Q: A tyrosine on the bacterial plasmid maintenance system killer protein sits between the VH and VL chains of an antibody Fv. What surrounds it in this pair?

Target: MEIISYGNKETEIFDIDGKIGTKCKWSQVEKIARRKLDILIYGQTIEDFKIPPNNKFKWLKENLAGFASIRINDQWRIIFKINKNNQLEEVEITDYH

Starting Fv: VH: QVQLQESGPGLVKPSETLSLTCTVSGFSIEEYALHWVRQAPGKGLEWLGVIVDLGKPAYNTPFTSRLTISVDTSKNQFSLKLSSVTAADTAVYYCARGISLGFDHWGQGTLVTVSS VL: EIVLTQSPDFQSVTPKEKVTITCRASQSVGFRFHWYQQKPDQSPKLLIKHASERESGIPSRFSGSGSGTDFTLTINSLEAEDAATYYCQQQSVSPFTFGQGTKLEIK

Co-folded model of the target and the binder:
């Protein structure tokens, strides 16, 4: 699905410029993060995001209601919204905390 | 040394299934996006599909009903099957690796001719 | 589907001249835009990634520029070995697409 906006600057620099920003806290997972981001870009439906099962795809609740997530590792995940045109909005690599 | 190499029959009869294997060395197939691309003689490049992180393959729209991409992690191989082939499927077939940073390594390509 | 239209389709060029190849996308593709070189009977080779970043080992005479819908590949001083077909590619929206190709020949 096409990404049309980002939730933070570090994710934007990573995806648009192909670089790790100077304030990035997840540089140690760069390779995994790129691979998981590619699942979102290459995927055509929400069902594509559920595979492999280690993505642990879920809809978030409360202050993140409307966001979905897929796992990078035990600390980091990608969160995003999906609009009615099947485009990804507010894509952000973030800590679970 | 990163290498990709296509293998399979060079001749396939119409209505049959074209089957190719890409053997990879110098990296593990689960680490990169793995693509199939073809080129009809004298024509341009046509993207066929991709598999990422051993997930569900994504296919180019005309091929969604005929194309299967699969992986064999124990052999470090990924494969293409294209069913119900016609002369229009005659092409050089390439496997390639890459993520959204471009296809940085390509196989040498293998010509598949569809002919009776 | 995003259509990439290259110009020119074919050009016969003299060594040491500057060559410009353009690629226009039917809609914005952002930075997920690449250039490939394909010599006769060879597989494609990545030249420029992210519109403007040379791949490792690519001579500095090759440069890329552009954004959105309009992209340019420039060869600042053509060498005989640069005779090839050049393809642009987008990876922003599936299905991923290539331009139709630009064939360069040496006069």
């Amino acid at each position: 699905m096409e990404i049309i906006s980002y939730g933070n600057k570090e994710t934007e620099i990573f995806d648009i410029d192909g670089k790790i920003g100077t304030k990035c806290k997840w540089s140690q997972v760069e390779k995994i993060a790129r691979r998981k981001l590619d699942i979102l870009i290459y995927g055509q439906t929400i069902e594509d995001f559920k595979i492999p099962p280690n993505n642990k795809f879920k809809w978030l609740k409360e202050n993140l209601a409307g966001f979905a997530s897929i796992r990078i590792n035990d600390q980091w995940r990608i969160i995003f919204k999906i609009n009615k045109n099947n485009q990804l909005e507010e894509v952000e690599i973030t800590d679970y905390h | 040394q990163v290498q990709l190499q296509e293998s399979g029959p060079g001749l396939v009869k119409p209505s049959e299934t074209l089957s190719l294997t890409c053997t990879v060395s110098g990296f593990s197939i689960e680490e990169y996006a793995l693509h199939w691309v073809r080129q009809a003689p004298g024509k341009g490049l046509e993207w066929l599909g991709v598999i990422v992180d051993l997930g569900k393959p994504a296919y180019n729209t005309p091929f969604t009903s005929r194309l299967t991409i699969s992986v064999d992690t124990s052999k470090n191989q990924f494969s293409l099957k294209l069913s119900s082939v016609t002369a229009a499927d005659t092409a050089v077939y390439y496997c390639a690796r890459g993520i959204s940073l471009g296809f940085d390594h390509w196989g040498q390509g293998t010509l598949v001719t569809v002919s009776s | 589907e995003i259509v990439l239209t290259q110009s020119p389709d074919f050009q016969s060029v003299t060594p040491k001249e500057k060559v410009t190849i353009t690629c226009r996308a039917s809609q914005s593709v952002g930075f997920r835009f690449h250039w490939y070189q394909q010599k006769p009977d060879q597989s494609p080779k990545l030249l420029i990634k992210h519109a403007s970043e040379r791949e490792s080992g690519i001579p500095s005479r090759f440069s890329g520029s552009g954004s959105g819908t309009d992209f340019t590949l420039t060869i600042n001083s053509l060498e005989a070995e640069d005779a090839a077909t050049y393809y642009c590619q987008q990876q922003s929206v599936s299905p991923f697409t290539f331009g139709q190709g630009t064939k360069l020949e040496i006069k």

A: That is target Tyr42, enclosed by VH Ala33, His35, Val50 and Val52 and by VL Gln91 and Phe96. Nearby, VH Asp53 forms salt bridges with target Arg35 and Lys36. Numbering is sequential along each chain, and residues not labelled VH or VL are the target's. All structures and binding effects here are computed estimates that experiments would have to confirm. The starting Fv is our first reference.

Q: Should I prioritize VH A33D + VL F31R + VL V93R when choosing binders to make?

A: There is no particular reason to; predicted binding is about the same. VL Arg93 gains a salt bridge with Glu2, and VL Arg31 still rests against Ile16. VH Asp33 hydrogen-bonds to Tyr42 but sits near the like-charged Asp38, and VH Glu31 loses its salt bridge with Lys31. Gains and losses may cancel.

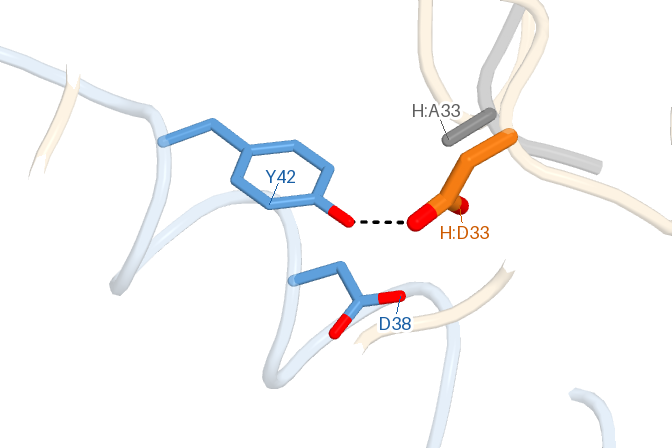
VH A33D beside Asp38 and Tyr42, with the old side chain gray, the new one orange and target residues blue. Each close-up shows one of several predicted models, with close polar atoms joined by dashes; the discussion ignores those that don't recur across predictions.

Q: I'm worried VH E30R + VH D53E + VH L101H might wreck binding. Should I be?

A: No, the prediction leaves binding roughly as it is. VH Glu53 keeps the salt bridges to Arg35 and Lys36, suggesting either acid serves. VH Arg30 only grazes Arg35. VH His101 gains a hydrogen bond to Arg34, while VH Ile99 loses its contact there.

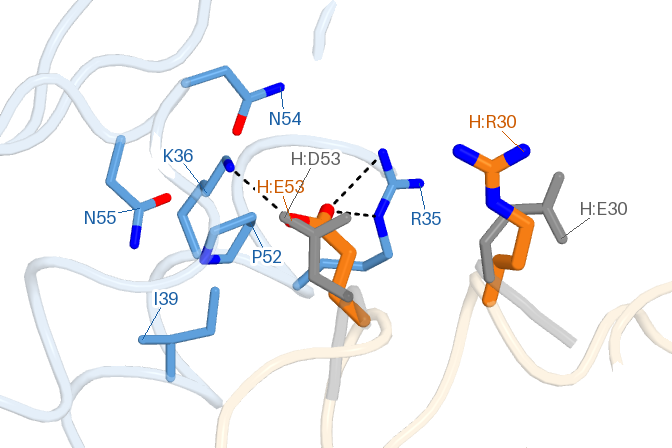
VH D53E + VH E30R near Arg35, Lys36 and Ile39.

Q: Does VH H35F + VH L101E + VL R32Y compromise recognition?

A: Yes, predicted recognition is far worse. In the reference, VH His35 touches Tyr42, VL Arg32 pairs with Asp15, and VH Leu101 skims Gly18. Losing the first two interactions could matter, but the mutant cannot be placed reliably on the target, so the cause stays open.

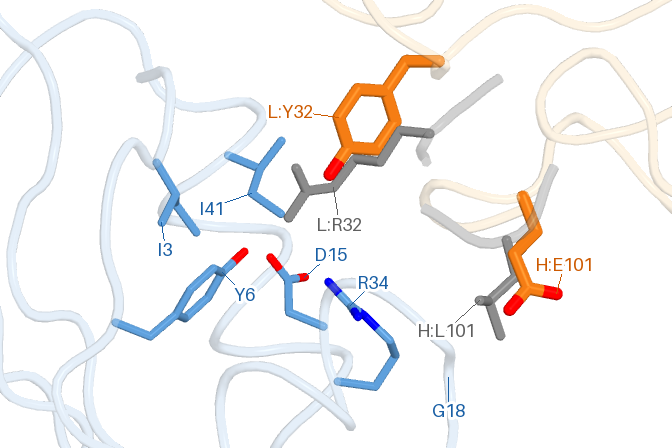
VL R32Y + VH L101E with Asp15, Gly18, Arg34 and Ile41.

Q: How does VH Y59S + VL F31K alter recognition?

A: It is essentially unchanged in the model. VH Ser59 lacks the backbone hydrogen bond the tyrosine makes to Gln44, and VL Lys31 only brushes Ile16, where the phenylalanine packs. Both contacts appear dispensable here.

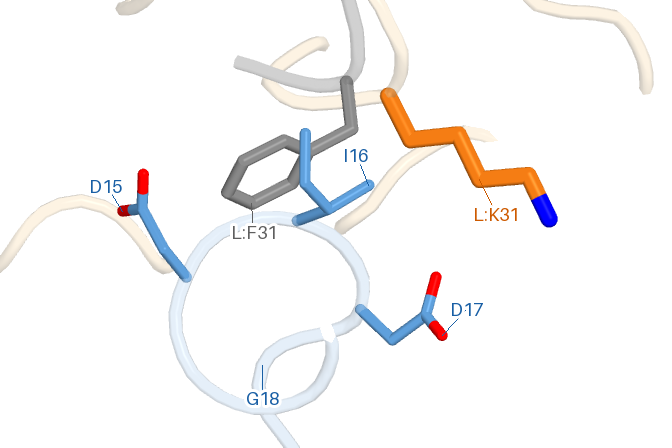
VL F31K near Ile16 and Asp17.

Q: Could VH K56T + VH A58F + VL V93R weaken the interaction?

A: Unlikely; it is predicted to strengthen it greatly, and this mutant becomes the reference. In CDR-H2, VH Ala58 hardly reaches the target, whereas VH Phe58 lies against Ile39, Tyr42, Gly43 and Asp48. VH Thr56 gives up a salt bridge with Asp48, and VL Arg93 trades contact with Glu2 for a hydrogen bond to the Asn85 backbone. Burying the new ring plausibly drives the gain, though no mutant isolates it.

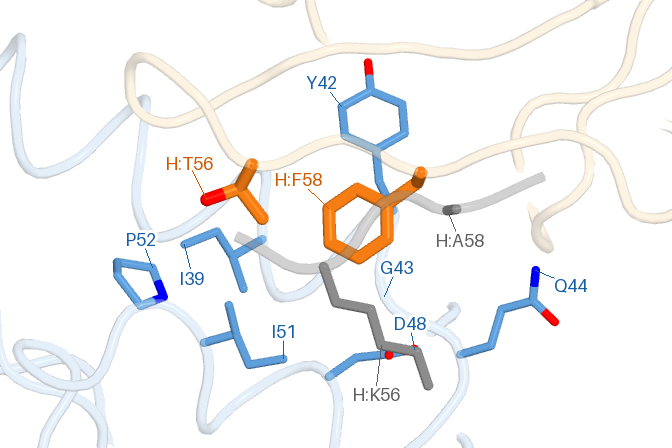
VH A58F + VH K56T with Ile39, Tyr42, Gly43, Asp48 and Ile51.

Q: Does VH A33N + VH V52L + VL F31R deserve priority?

A: No, predicted binding falls sharply. VH Asn33 gains hydrogen bonds to Asp38 and Tyr42, VH Leu52 reaches Ile39, and VL Arg31 pairs with Asp17. Yet VH Phe58 loses its packing with Ile39, as does VH Asp53 with Arg35. Larger side chains beside Tyr42 may displace their neighbours.

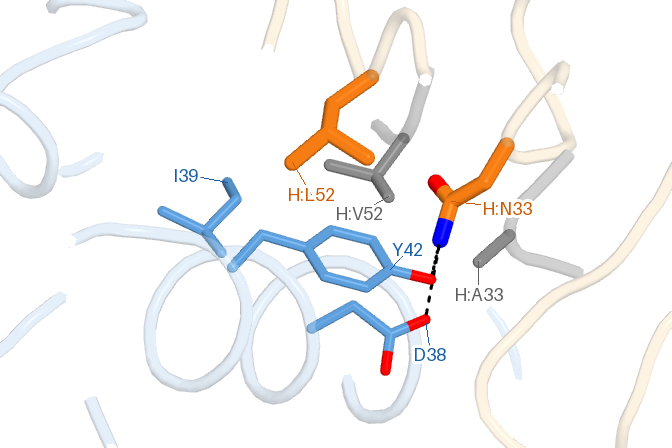
VH V52L + VH A33N beside Asp38, Ile39 and Tyr42.

Q: Should I worry about VH L101Y + VL S94A?

A: No, it seems to leave computed binding alone. VH Tyr101, like the leucine, only skims Ile16 and Asp17. VL Ala94 stays against Gln44 without the serine's hydrogen bond, so that hydroxyl looks expendable.

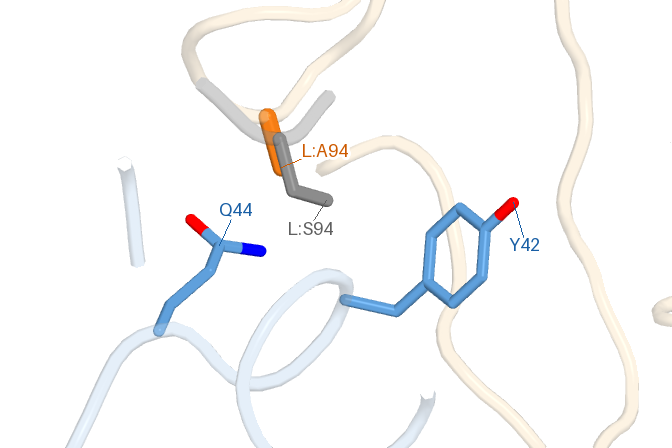
VL S94A near Tyr42 and Gln44.

Q: Is recognition compromised by VH G55E + VL S92T?

A: Yes, severely, according to the prediction. VH Glu55 adds a contact with Pro52 and VL Thr92 still touches Glu2, but VH His35 comes away from Tyr42 and VH Val52 from Asp38. Replacing a flexible glycine or adding a branched threonine could reshape a loop; this pair cannot separate the two.

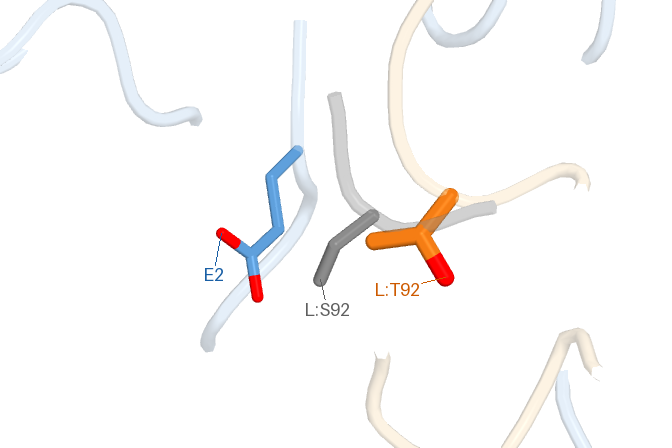
VL S92T beside Glu2.

Q: What does VH L101Y + VL F96V do to recognition?

A: Predicted recognition improves, making this the reference. VH Tyr101 in CDR-H3 now lies against Asp17. The smaller VL Val96 largely withdraws from Tyr42, while VL Gln91 regains a hydrogen bond to that residue and VL Ser94 switches its own from Gln44 to the Tyr42 backbone. Since VH L101Y brings no gain alongside VL S94A, the extra room at VL 96 may be what helps, alone or together with VH Tyr101.

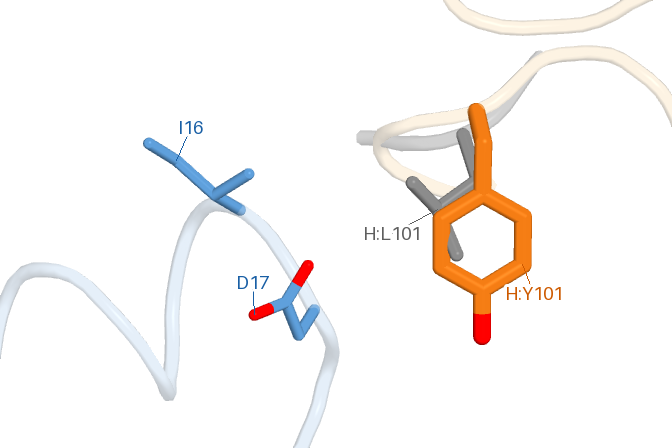
VH L101Y beside Ile16 and Asp17.

Q: Might VL F31R + VL E53T + VL S94A loosen the interaction?

A: Probably not; it is expected to stay similar. VL Arg31 keeps contact with Ile16 and adds a salt bridge to Glu12, while VL Ala94 drops the hydrogen bond to Tyr42. VL 53 makes no lasting contact either way.

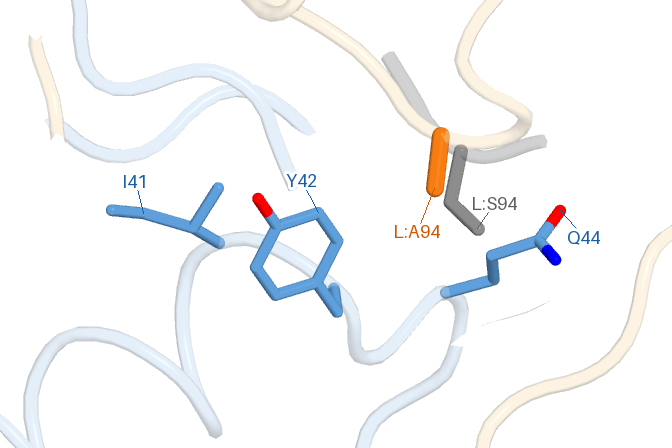
VL S94A with Ile41, Tyr42 and Gln44.

Q: Should VH A33N + VL S92T go high on my list?

A: No, modelled binding drops steeply. VH Asn33 hydrogen-bonds to Asp38, which the alanine scarcely reaches, and VL Thr92 keeps Glu2. However, VH Asp53 and Leu54 lose packing against Lys36 and Arg35, and VH Ser100 loses its bond to the Ile16 backbone. Each change also appears in an earlier, much poorer mutant, so either could be responsible.

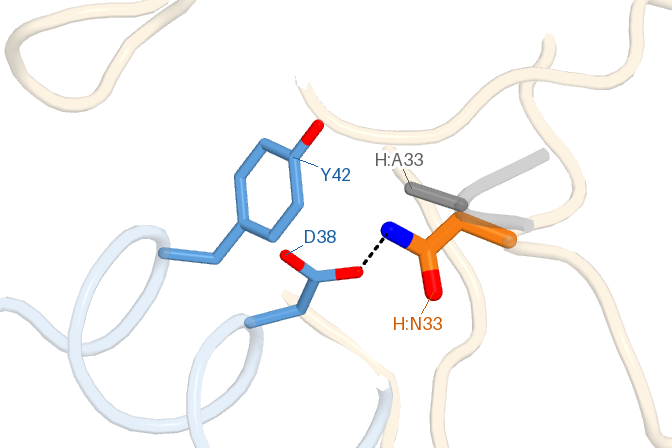
VH A33N beside Asp38 and Tyr42.

Q: I fear VH V50F + VH F58W + VH S100N might spoil binding. Is that justified?

A: Yes, binding is predicted to worsen greatly, and the Fv shifts on the target. VH Trp58 keeps the phenylalanine's contacts and adds a hydrogen bond to the Tyr42 backbone. VH Phe50 still meets Tyr42, but VH His35 no longer does, which suggests crowding. VH Asn100 exchanges hydrogen bonds to the Asp15 and Ile16 backbone for contact with Arg34, another possible cost.

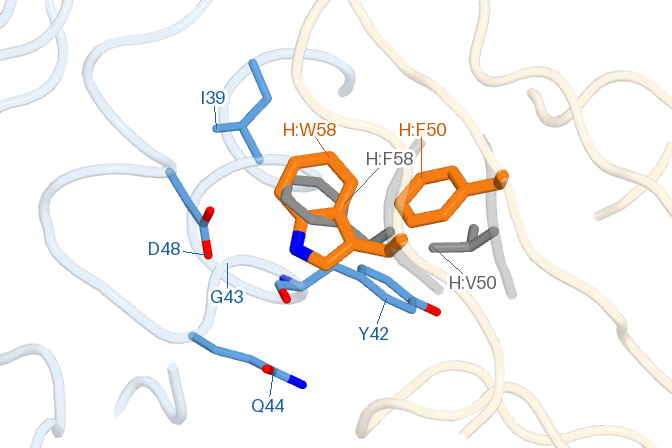
VH F58W + VH V50F with Ile39, Tyr42, Gly43 and Asp48.

Q: Does VH V52L + VH Y101G + VL R32K impair recognition?

A: Yes, the predicted loss is large. VH Gly101 has no side chain to reach Asp17, and VL Lys32 keeps the Asp15 salt bridge but loses Ile41. VH Leu52 touches the same residues as the valine, yet neighbouring VH Asp53 parts from Lys36 and Ile39. Any of these could contribute.

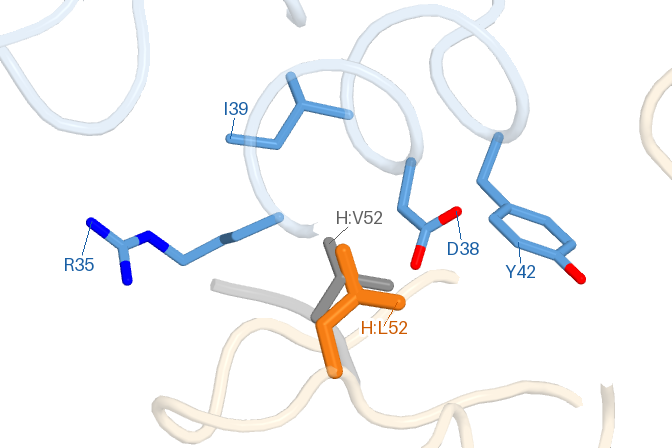
VH V52L with Arg35, Asp38, Ile39 and Tyr42.

Q: How is recognition affected by VH V52L + VL S94A?

A: It is computed to be far worse. VL Ala94 loses the hydrogen bond to Tyr42, but that change is tolerated in other mutants, which points to VH Leu52. It keeps the valine's partners while VH Asp53 again loses Lys36 and Ile39. Every mutant with this leucine costs VH Asp53 some contact, so its bulk probably disturbs that neighbour.

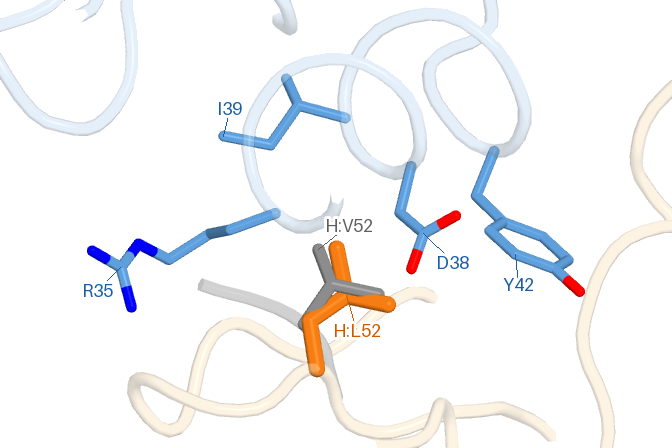
VH V52L beside Arg35, Asp38, Ile39 and Tyr42.

Q: Could VL F31M + VL S92G + VL S94Y weaken binding?

A: Yes, the prediction is weaker binding. VL Met31 loses Ile16, and VL Tyr94 keeps Gln44 but loses both packing and hydrogen bonding with Tyr42. A new backbone hydrogen bond between VL Gly92 and Glu2 apparently fails to compensate.

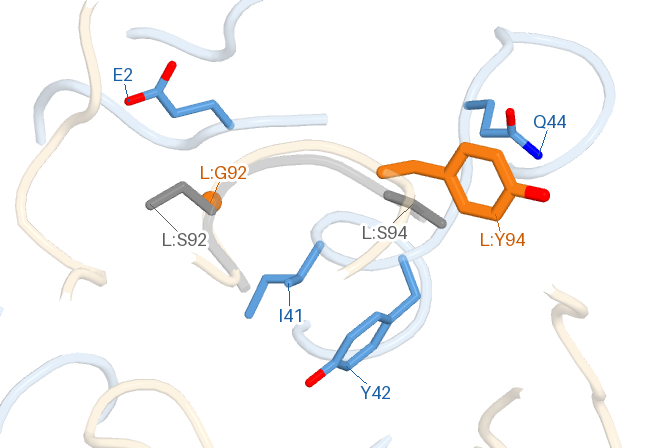
VL S94Y + VL S92G with Glu2, Tyr42 and Gln44.

Q: Which design comes out best overall?

A: The one carrying VH K56T + VH A58F + VH L101Y + VL V93R + VL F96V. It is predicted to bind far better than the starting Fv, with a confidently modelled interface.

Final Fv: VH: QVQLQESGPGLVKPSETLSLTCTVSGFSIEEYALHWVRQAPGKGLEWLGVIVDLGTPFYNTPFTSRLTISVDTSKNQFSLKLSSVTAADTAVYYCARGISYGFDHWGQGTLVTVSS VL: EIVLTQSPDFQSVTPKEKVTITCRASQSVGFRFHWYQQKPDQSPKLLIKHASERESGIPSRFSGSGSGTDFTLTINSLEAEDAATYYCQQQSRSPVTFGQGTKLEIK

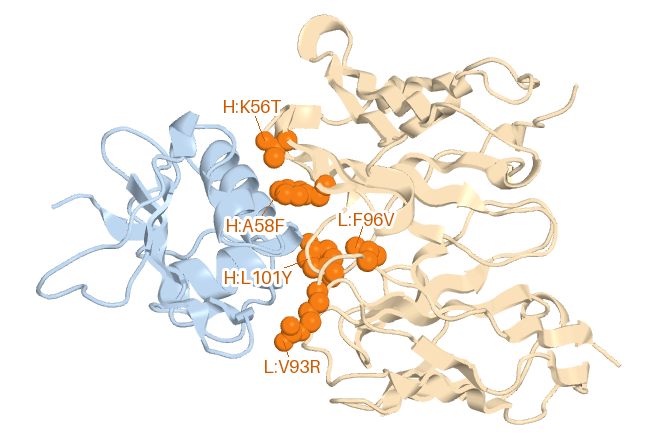
The whole final complex, with the target pale blue, the binder pale orange and side chains that differ from the start as orange spheres.

Q: What does this target want from a binder?

A: The predictions favor a snug, uncrowded pocket for Tyr42: VH His35, compact VH Val50 and Val52, and hydrogen bonds from VL Gln91 and Ser94, although alanine is tolerated at VL 94. The gains come with an aromatic ring at VH 58 over Ile39 and Tyr42, and with VH Tyr101 against Asp17 alongside a smaller VL 96, though none of these is tested alone.

Around the pocket, they favor an acid at VH 53 for Arg35 and Lys36, VL Arg32 for Asp15 and Ile41, and VH Ser100 for the Asp15 and Ile16 backbone. VL Arg93 can pair with Glu2, and VL 31 accepts basic side chains.

They argue most clearly against leucine at VH 52. VH Asn33, Phe50 and Glu55 and VL Thr92 and Tyr94 are also suspect, but appear only in combinations. An added contact seems to be worth little when it unseats those around it.